The target was a cytochrome c domain-containing protein from Alphaproteobacteria.

Target sequence: MPQMDPARGRALFASKGCVVCHSVNGIGGEDAPALDASSMPPMMNPFEFAAKMWRGAEAMVALQREELGEPIELTGQELADIIAFVHSHKEQTIFSIADVPERMKKLMDHSSTGEHHYGVKD

Starting binder sequence: MDKEVIFKILIDFLRLFYNYFKENGDDDDSEDYDFFREQFRKFYKEMFGYDIDSEDEVDRMMKLLLTR

Here is the predicted structure of the unmutated complex.
């Protein structure tokens, strides 16, 4: 298996904006499924994760355009590192709001109050 | 196309594994290579809707899609 670095994945999850839509241990957005390691298979299959990503790709890109303004760009290595983070109990224990860039925190707050201009209904 | 961004990322992801197994595995007899070939066949069906019938054709499509 090529190298998959969960520590790099932790940083990328936040800096690329995955955290705006996905939460990990309660940190992140709520518009996409949570990616807690506790809900992942105990034996990581990166191709099963990638297949789920493909099956949801249209919805995910639509959310990225709506909440980030543009689709997220990743290399194959960056995706591999993020997949390792998603399966890493250790790195998810370390993951905190301090990892999230201020720009992404603001986007998480805007998403929570609703981009539909009426928020949580007034 | 909205899915094109994800398609390009996933192809680059598959290339990472293909190049790794090509450099570090035995050819057709490697268990890791056989596992990857099966994963690629599944992805091909997911992406294009066609289930490749033979390992030789799977290998041909991997070379076509993943060596660039």
């Amino acid at each position: 298996m090529p190298q998959m670095d969960p520590a790099r994945g932790r940083a990328l999850f936040a800096s690329k904006g995955c955290v705006v839509c996905h939460s990990v241990n309660g940190i992140g957005g709520e518009d996409a499924p949570a990616l807690d390691a506790s809900s992942m298979p105990p034996m990581m299959n990166p191709f099963e994760f990638a297949a789920k990503m493909w099956r949801g790709a249209e919805a995910m890109v639509a959310l990225q355009r709506e909440e980030l303004g543009e689709p997220i760009e990743l290399t194959g290595q960056e995706l591999a590192d993020i997949i390792a983070f998603v399966h890493s109990h250790k790195e998810q224990t370390i993951f905190s709001i301090a990892d999230v860039p201020e720009r992404m925190k603001k986007l998480m707050d805007h998403s929570s109050t609703g981009e539909h201009h009426y928020g949580v209904k007034d | 196309m909205d899915k094109e961004v994800i398609f390009k990322i996933l192809i680059d992801f598959l290339r990472l594994f293909y190049n790794y197994f090509k450099e570090n595995g035995d050819d057709d007899d490697s268990e890791d290579y056989d596992f990857f070939r099966e994963q690629f066949r599944k992805f091909y069906k997911e992406m294009f809707g066609y289930d490749i019938d033979s390992e030789d054709e799977v290998d041909r499509m991997m070379k076509l899609l993943l060596t660039r």

All structures were predicted, and every binding outcome was computed from them rather than measured.

## Mutant 1: L16V and D32E

Binder L16, in helix 1, lay against target P2 and Q77, while D32, in helix 2, made no consistent contact. In this model, L16V with D32E appeared to leave the binder better at binding the target. V16 kept both contacts and added target G76, and E32 hydrogen-bonded to the backbone of target M1, although binder E46 lost its packing against R55. Glutamate's extra methylene plausibly supplied the reach, but either replacement could have contributed. This mutant became the baseline, the best design so far, on which later mutants were built and judged.

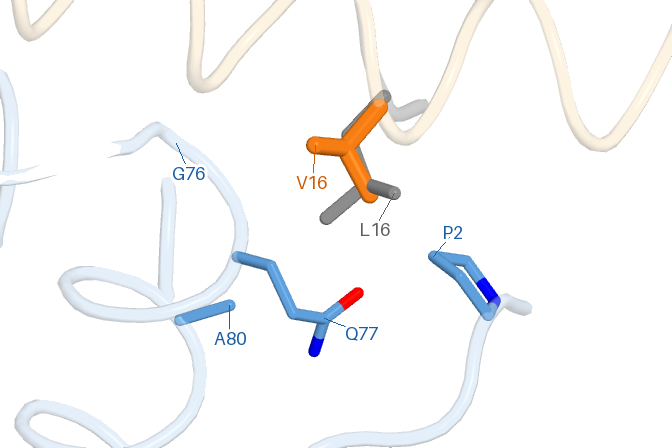
L16V near target P2, G76, Q77 and A80, with the old side chain gray, the new one orange and target residues blue. In every panel, a dashed line is a polar contact in that particular model; only those that persist from model to model count as bonds in the text.

## Mutant 2: D2Q and I6K

In binder helix 1, D2 grazed target V61 and R65, and I6 rested on A57, M60 and V61. In the D2Q/I6K variant, the predicted hold on the target was much weaker. Q2 met V61, but K6 retained only A57, and binder V5 and D12 lost their contacts with target P71 and G76. A charged lysine probably suited this nonpolar patch poorly. The baseline was kept.

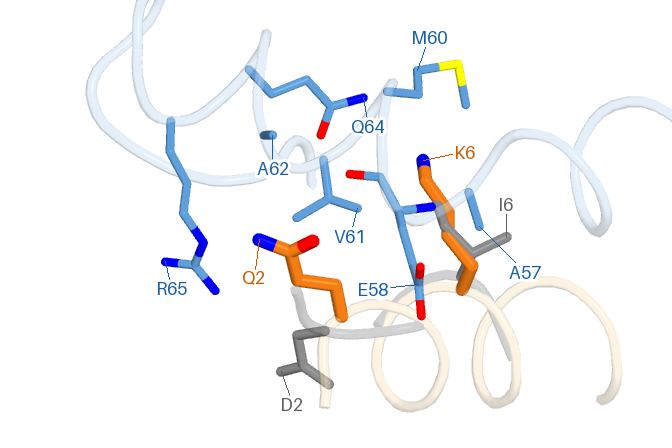
I6K and D2Q beside target A57, E58, M60, V61 and R65.

## Mutant 3: M1H and F35Y

The binder's own M1 had no stable target contact, and its helix 2 residue F35 lay against target F47. M1H with F35Y was likely a setback for predicted binding and was dropped. H1 only brushed target E58, and Y35 stayed on F47, but binder E32 lost its hydrogen bond to target M1. That loss may have mattered, though its cause was unclear.

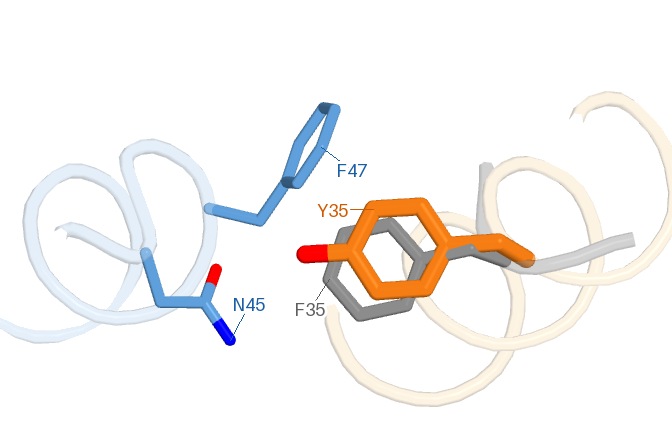
F35Y beside target N45 and F47.

## Mutant 4: F7W and Y20R

In helix 1, binder F7 contacted target W54, while Y20 covered target M1 and P2 and hydrogen-bonded to the M1 backbone. The F7W/Y20R mutant was classified as reducing predicted affinity. W7 and R20 kept the same neighbors, but the hydrogen bonds to target M1 from binder positions 20 and 32 both disappeared. Flexible arginine may have supported the target's N-terminus less well than a tyrosine ring. Neither replacement was retained.

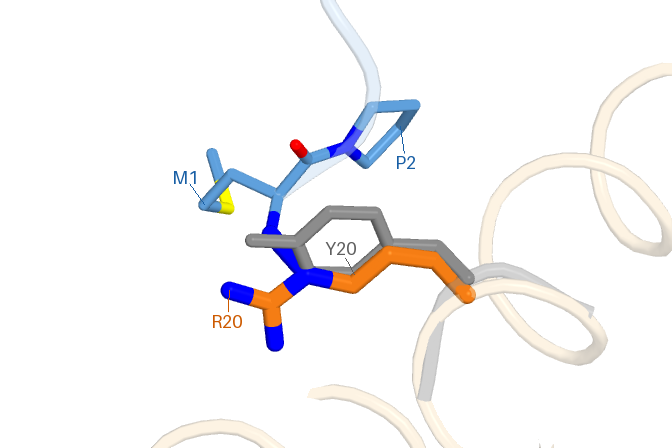
Y20R beside target M1 and P2.

## Mutant 5: D12E and Q39N

Binder D12, in helix 1, touched target G76 and hydrogen-bonded to its backbone; Q39, in helix 2, contacted target F47. In this model, D12E with Q39N appeared to leave binding no better or worse. E12 lost the hydrogen bond and only skimmed L74, T75 and G76, while N39 stayed on F47 and binder F35 gained target N45. The lost bond was perhaps dispensable, or offset by the gain. The baseline stood.

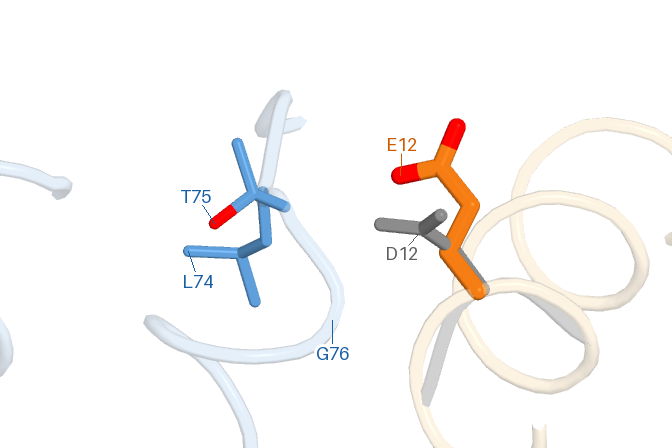
D12E near target L74, T75 and G76.

## Mutant 6: V5I and Q39E

Binder V5, in helix 1, touched target P71, and Q39 touched F47. In the V5I/Q39E variant, the modelled hold on the target was essentially unchanged. I5 and E39 kept the same partners, suggesting that these sites tolerated an extra methyl group and a negative charge, respectively, without profiting from them. Neither was carried forward.

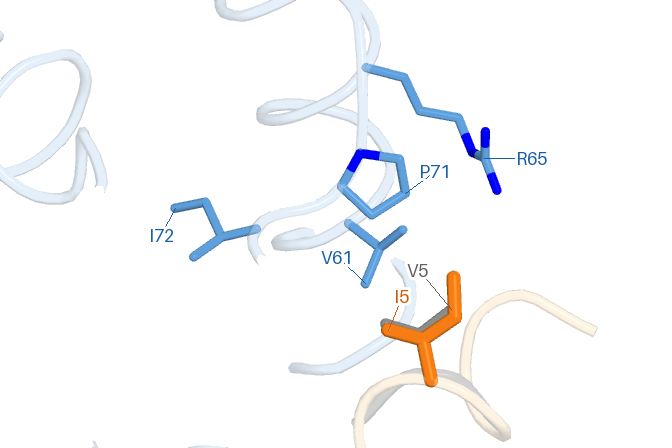
V5I near target V61, R65, P71 and I72.

## Mutant 7: Y20E and E32D

Binder Y20 and E32 both hydrogen-bonded to the backbone of target M1, and Y20 also lay over M1 and P2. Y20E with E32D was predicted to be a setback. E20 still touched both residues but made no hydrogen bond, and D32 had no lasting contact. Glutamate lacks tyrosine's hydroxyl donor and aspartate was probably too short, so either could explain the decline. The baseline was unchanged.

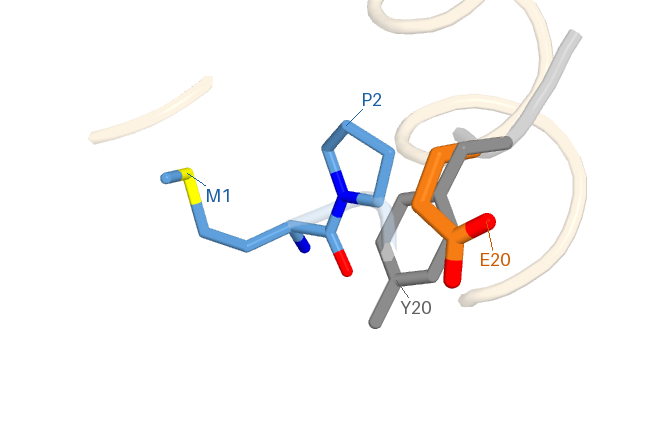
Y20E beside target M1 and P2.

## Mutant 8: E32I and M47L

In binder helix 2, E32 hydrogen-bonded to target M1, and M47 rested against target W54. E32I/M47L was classified as strongly affinity-reducing in the prediction and was discarded. I32 made no regular contact, and L47 only grazed W54 and A57. Binder K3, V5 and I6 lost W54, P71 and M60, respectively, while I9 gained W54 and E46 gained packing on A51 and R55. This rearrangement suggested a shifted binder, perhaps because isoleucine could not supply the side-chain hydrogen bond or branched leucine fitted less well than flexible methionine.

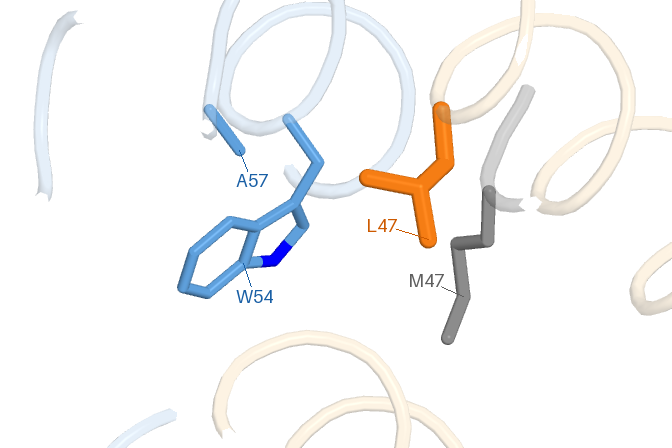
M47L near target W54 and A57, with the old binder laid onto the new pose.

## Mutant 9: D2N and K3R

At the start of helix 1, binder D2 lightly touched target V61 and R65, and K3 lay along W54 and E58. In this model, D2N with K3R appeared to make the binder better at binding the target. N2 hydrogen-bonded to E58 and R65 and contacted V61; R3 kept lysine's partners, and binder F43 lost target A51. Asparagine's neutral amide both donates and accepts hydrogen bonds, which probably suited a site between opposite charges, although arginine may also have helped. Both replacements entered the baseline.

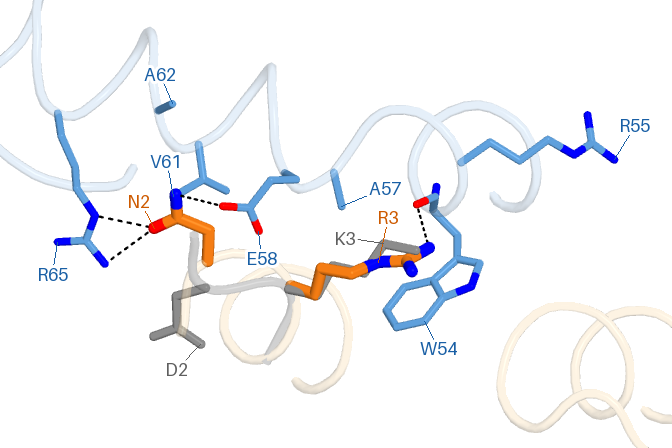
D2N and K3R beside target W54, E58, V61 and R65.

## Mutant 10: L10I and Q39N

Binder L10, in helix 1, contacted target A50 and W54, and Q39 contacted F47. In the L10I/Q39N variant, the computed hold on the target was about the same. I10 kept only W54, while N39 stayed on F47 and hydrogen-bonded to N45. Binder F17, F35 and F43 gained target M4, N45 and A51, respectively. Small gains and losses may have cancelled, and the baseline was retained.

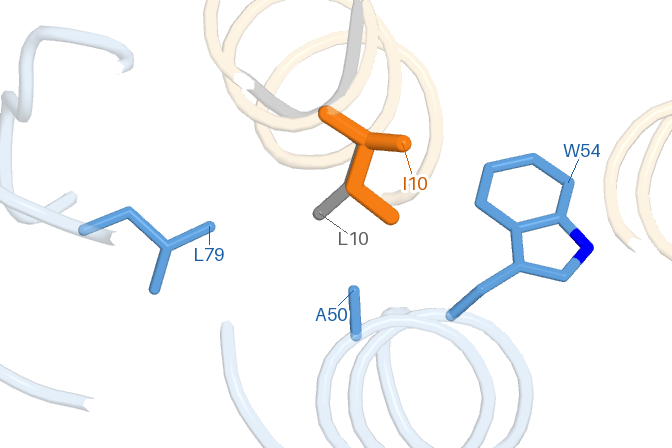
L10I near target A50, W54 and L79.

## Mutant 11: L10F and M47E

Binder L10 and M47 both touched target W54, with L10 also reaching A50. L10F with M47E was likely a major setback for predicted binding. F10 kept only A50. E47 contacted and hydrogen-bonded to W54, but binder E46 lost its backbone hydrogen bond to that residue, and V5 lost target V61 and P71. Added bulk, added charge or both probably disturbed the nonpolar fit around the tryptophan. The mutant was set aside.

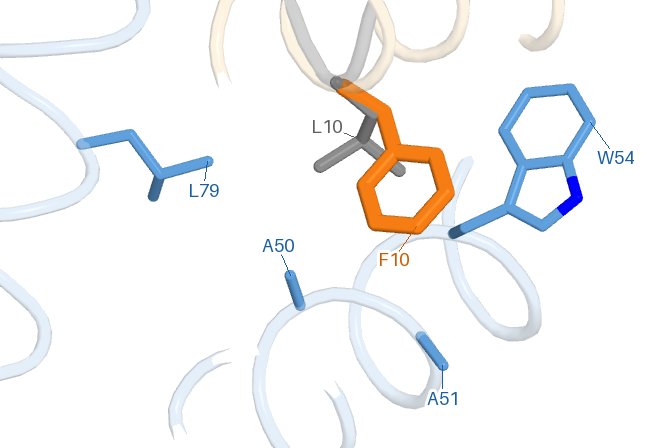
L10F near target A50, A51, W54 and L79.

## Mutant 12: N2W and D12Y

Binder N2 hydrogen-bonded to target E58 and R65 and touched V61, and D12 hydrogen-bonded to the G76 backbone. N2W/D12Y was classified as sharply reducing predicted affinity. The binder could not be placed reliably, so no new contacts could be assigned. Large rings in place of small polar side chains may have crowded either site. The baseline stayed as it was.

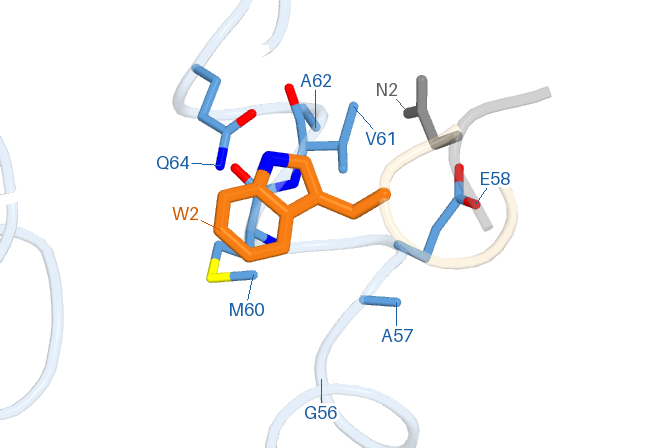
N2W near target A57, E58, M60, V61 and A62, with the variant laid onto the earlier design's pose.

## Mutant 13: I6R and E46D

Binder I6 sat among target W54, A57, M60 and V61. E46, in helix 2, formed a salt bridge with R55 and a backbone hydrogen bond to W54. In this model, I6R with E46D appeared to leave the binder far worse at binding the target, and neither was kept. R6 hydrogen-bonded to the W54 backbone but lost M60 and V61, and D46 retained only the salt bridge. Binder N2 and D12 lost hydrogen bonds to E58 and G76, and R3 left W54, although F17 gained target M4. As with I6K, charge at this nonpolar site was the likely, though not isolated, cause.

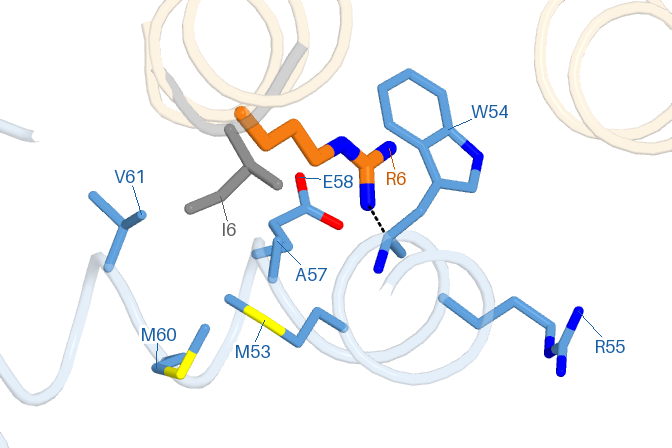
I6R among target M53, W54, A57, M60 and V61.

## Mutant 14: N2F and F7M

Binder N2 linked target E58 and R65 through hydrogen bonds, and F7 lay against W54. In the N2F/F7M variant, the predicted hold on the target was weaker. F2 spread over E58, V61, A62 and R65 without hydrogen bonding, M7 stayed on W54, and binder E32 and F43 gained packing on target M1 and A51. The wider contact apparently did not make up for losing the amide, the ring at position 7, or both. The baseline was kept.

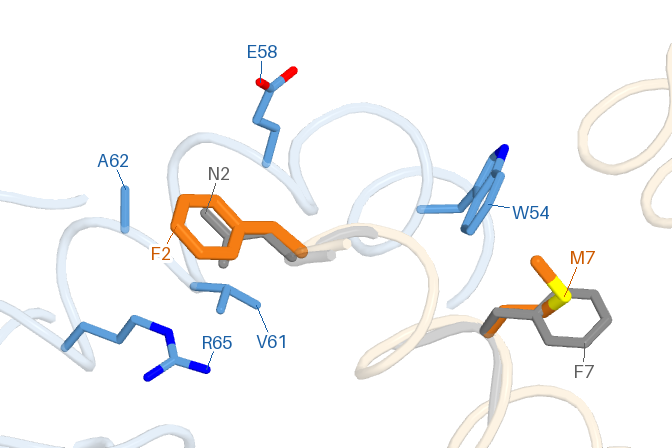
N2F and F7M near target W54, E58, V61, A62 and R65.

## Mutant 15: L10I and F13W

Binder L10 touched target A50 and W54, while F13, in helix 1, occupied a nonpolar pocket of P46, F47, A50, L79, A80 and I83. L10I with F13W was likely a setback in modelled binding and was not adopted. I10 lost A50, while W13 kept the pocket contacts and added G76. Binder I6, F17 and F43 gained target M53, M4 and A51. Because L10I had been tolerated in mutant 10, tryptophan was the likelier cause, perhaps through a strained fit, but the contacts did not explain the decline.

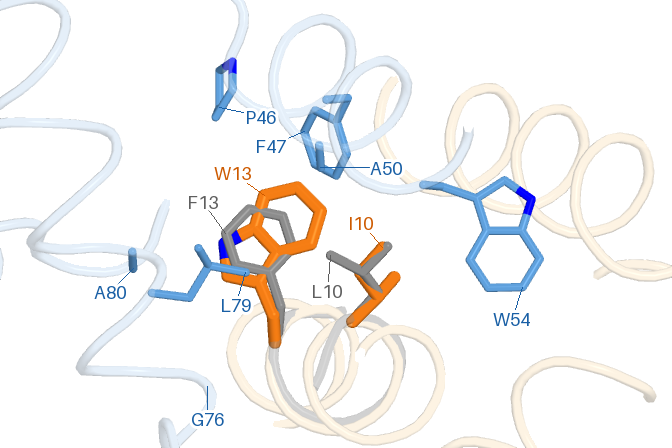
F13W and L10I near target P46, F47, A50, W54, L79 and A80.

## Mutant 16: Q39N and F43L

In helix 2, binder Q39 touched target F47, and F43 no longer made consistent contact. Q39N/F43L was classified as enhancing predicted affinity and became the baseline. N39 added a hydrogen bond to target N45, and L43 settled against A50 and A51. Binder F13, F17 and E32 gained packing on target G76, P46 and M1. Since both earlier Q39N mutants had been neutral, the smaller leucine may have let the helix sit closer, alone or in concert with asparagine.

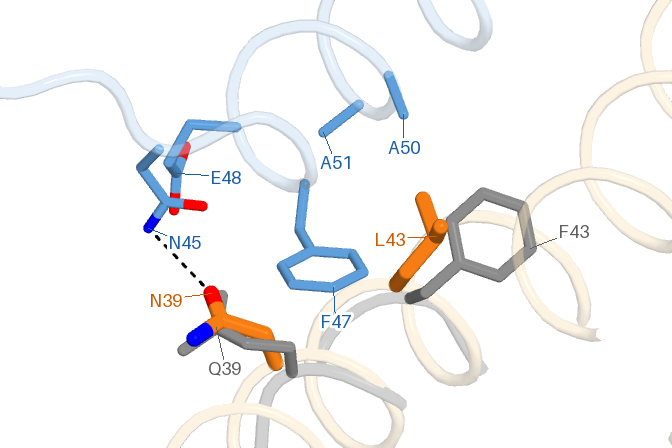
Q39N and F43L beside target N45, F47, A50 and A51.

## Mutant 17: L14K and L43F

Binder L14, in helix 1, contacted target F47, and L43 contacted A50 and A51. In this model, L14K with L43F appeared to leave the binder much worse at binding the target. Its position on the target was too uncertain to interpret. Earlier designs had accommodated F43, so suspicion fell mainly on the lysine charge introduced beside target F47. The baseline stood.

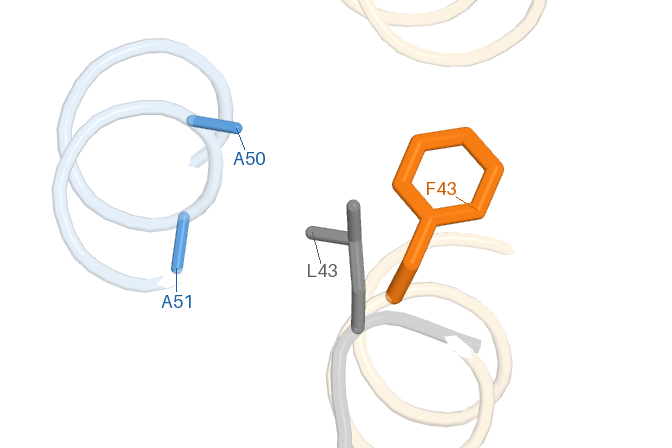
L43F near target A50 and A51, with the variant laid onto the earlier design's pose.

## Mutant 18: V5I and L10I

Binder V5 touched target V61 and P71, and L10 touched A50 and W54. In the V5I/L10I variant, the predicted hold on the target was essentially unchanged. I5 kept only P71, I10 kept both partners, and binder F13 lost target G76. These conservative replacements probably preserved enough nonpolar packing, but neither was carried forward.

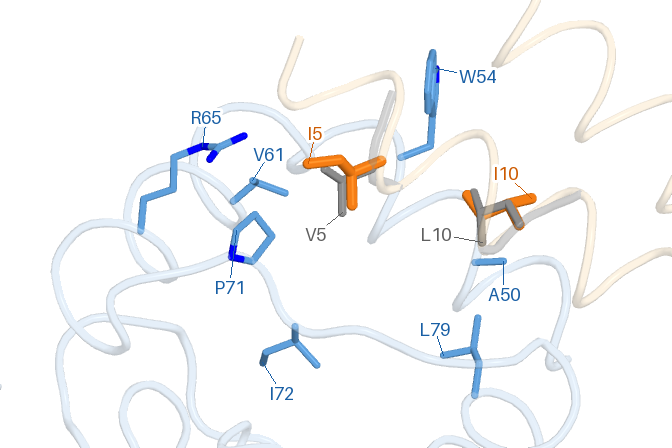
V5I and L10I near target A50, W54, V61 and P71.

## Final design and target preferences

Mutant 16 was the best design overall, carrying D2N, K3R, L16V, D32E, Q39N and F43L. Its interface was confidently modelled, and its predicted binding was far better than that of the starting binder.

Final binder sequence: MNREVIFKILIDFLRVFYNYFKENGDDDDSEEYDFFRENFRKLYKEMFGYDIDSEDEVDRMMKLLLTR

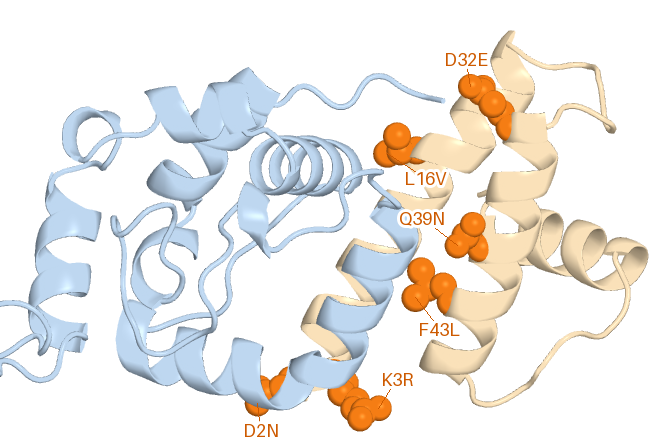
The final complex, with the target pale blue, the binder pale orange and side chains that differ from the start as orange spheres.

The predictions favored a nonpolar core, although paired replacements made each positional preference an inference. In helix 1, binder I6 fitted the patch around target A57, M60 and V61, and F13 filled the pocket between F47 and L79, with I9 and F17 nearby. Binder F7, L10 and M47 surrounded target W54, while L14, F35 and F36 covered F47. Leucine was favored at position 43 against target A50 and A51, and valine suited position 16 near G76. Positions 5 and 10 tolerated isoleucine.

At the edges, the predictions favored polar groups of suitable length: binder N2 beside target E58 and R65, R3 along W54 and E58, E46 by R55, and both Y20 and E32 bonded to the backbone of target M1. Position 39 was permissive, with asparagine able to reach target N45.

The predictions argued against charge at binder positions 6, 14, 20 and 47, larger rings at 10 and 13, aromatic residues at 2 and 12, and changes that broke the hydrogen bonds to the target's N-terminus.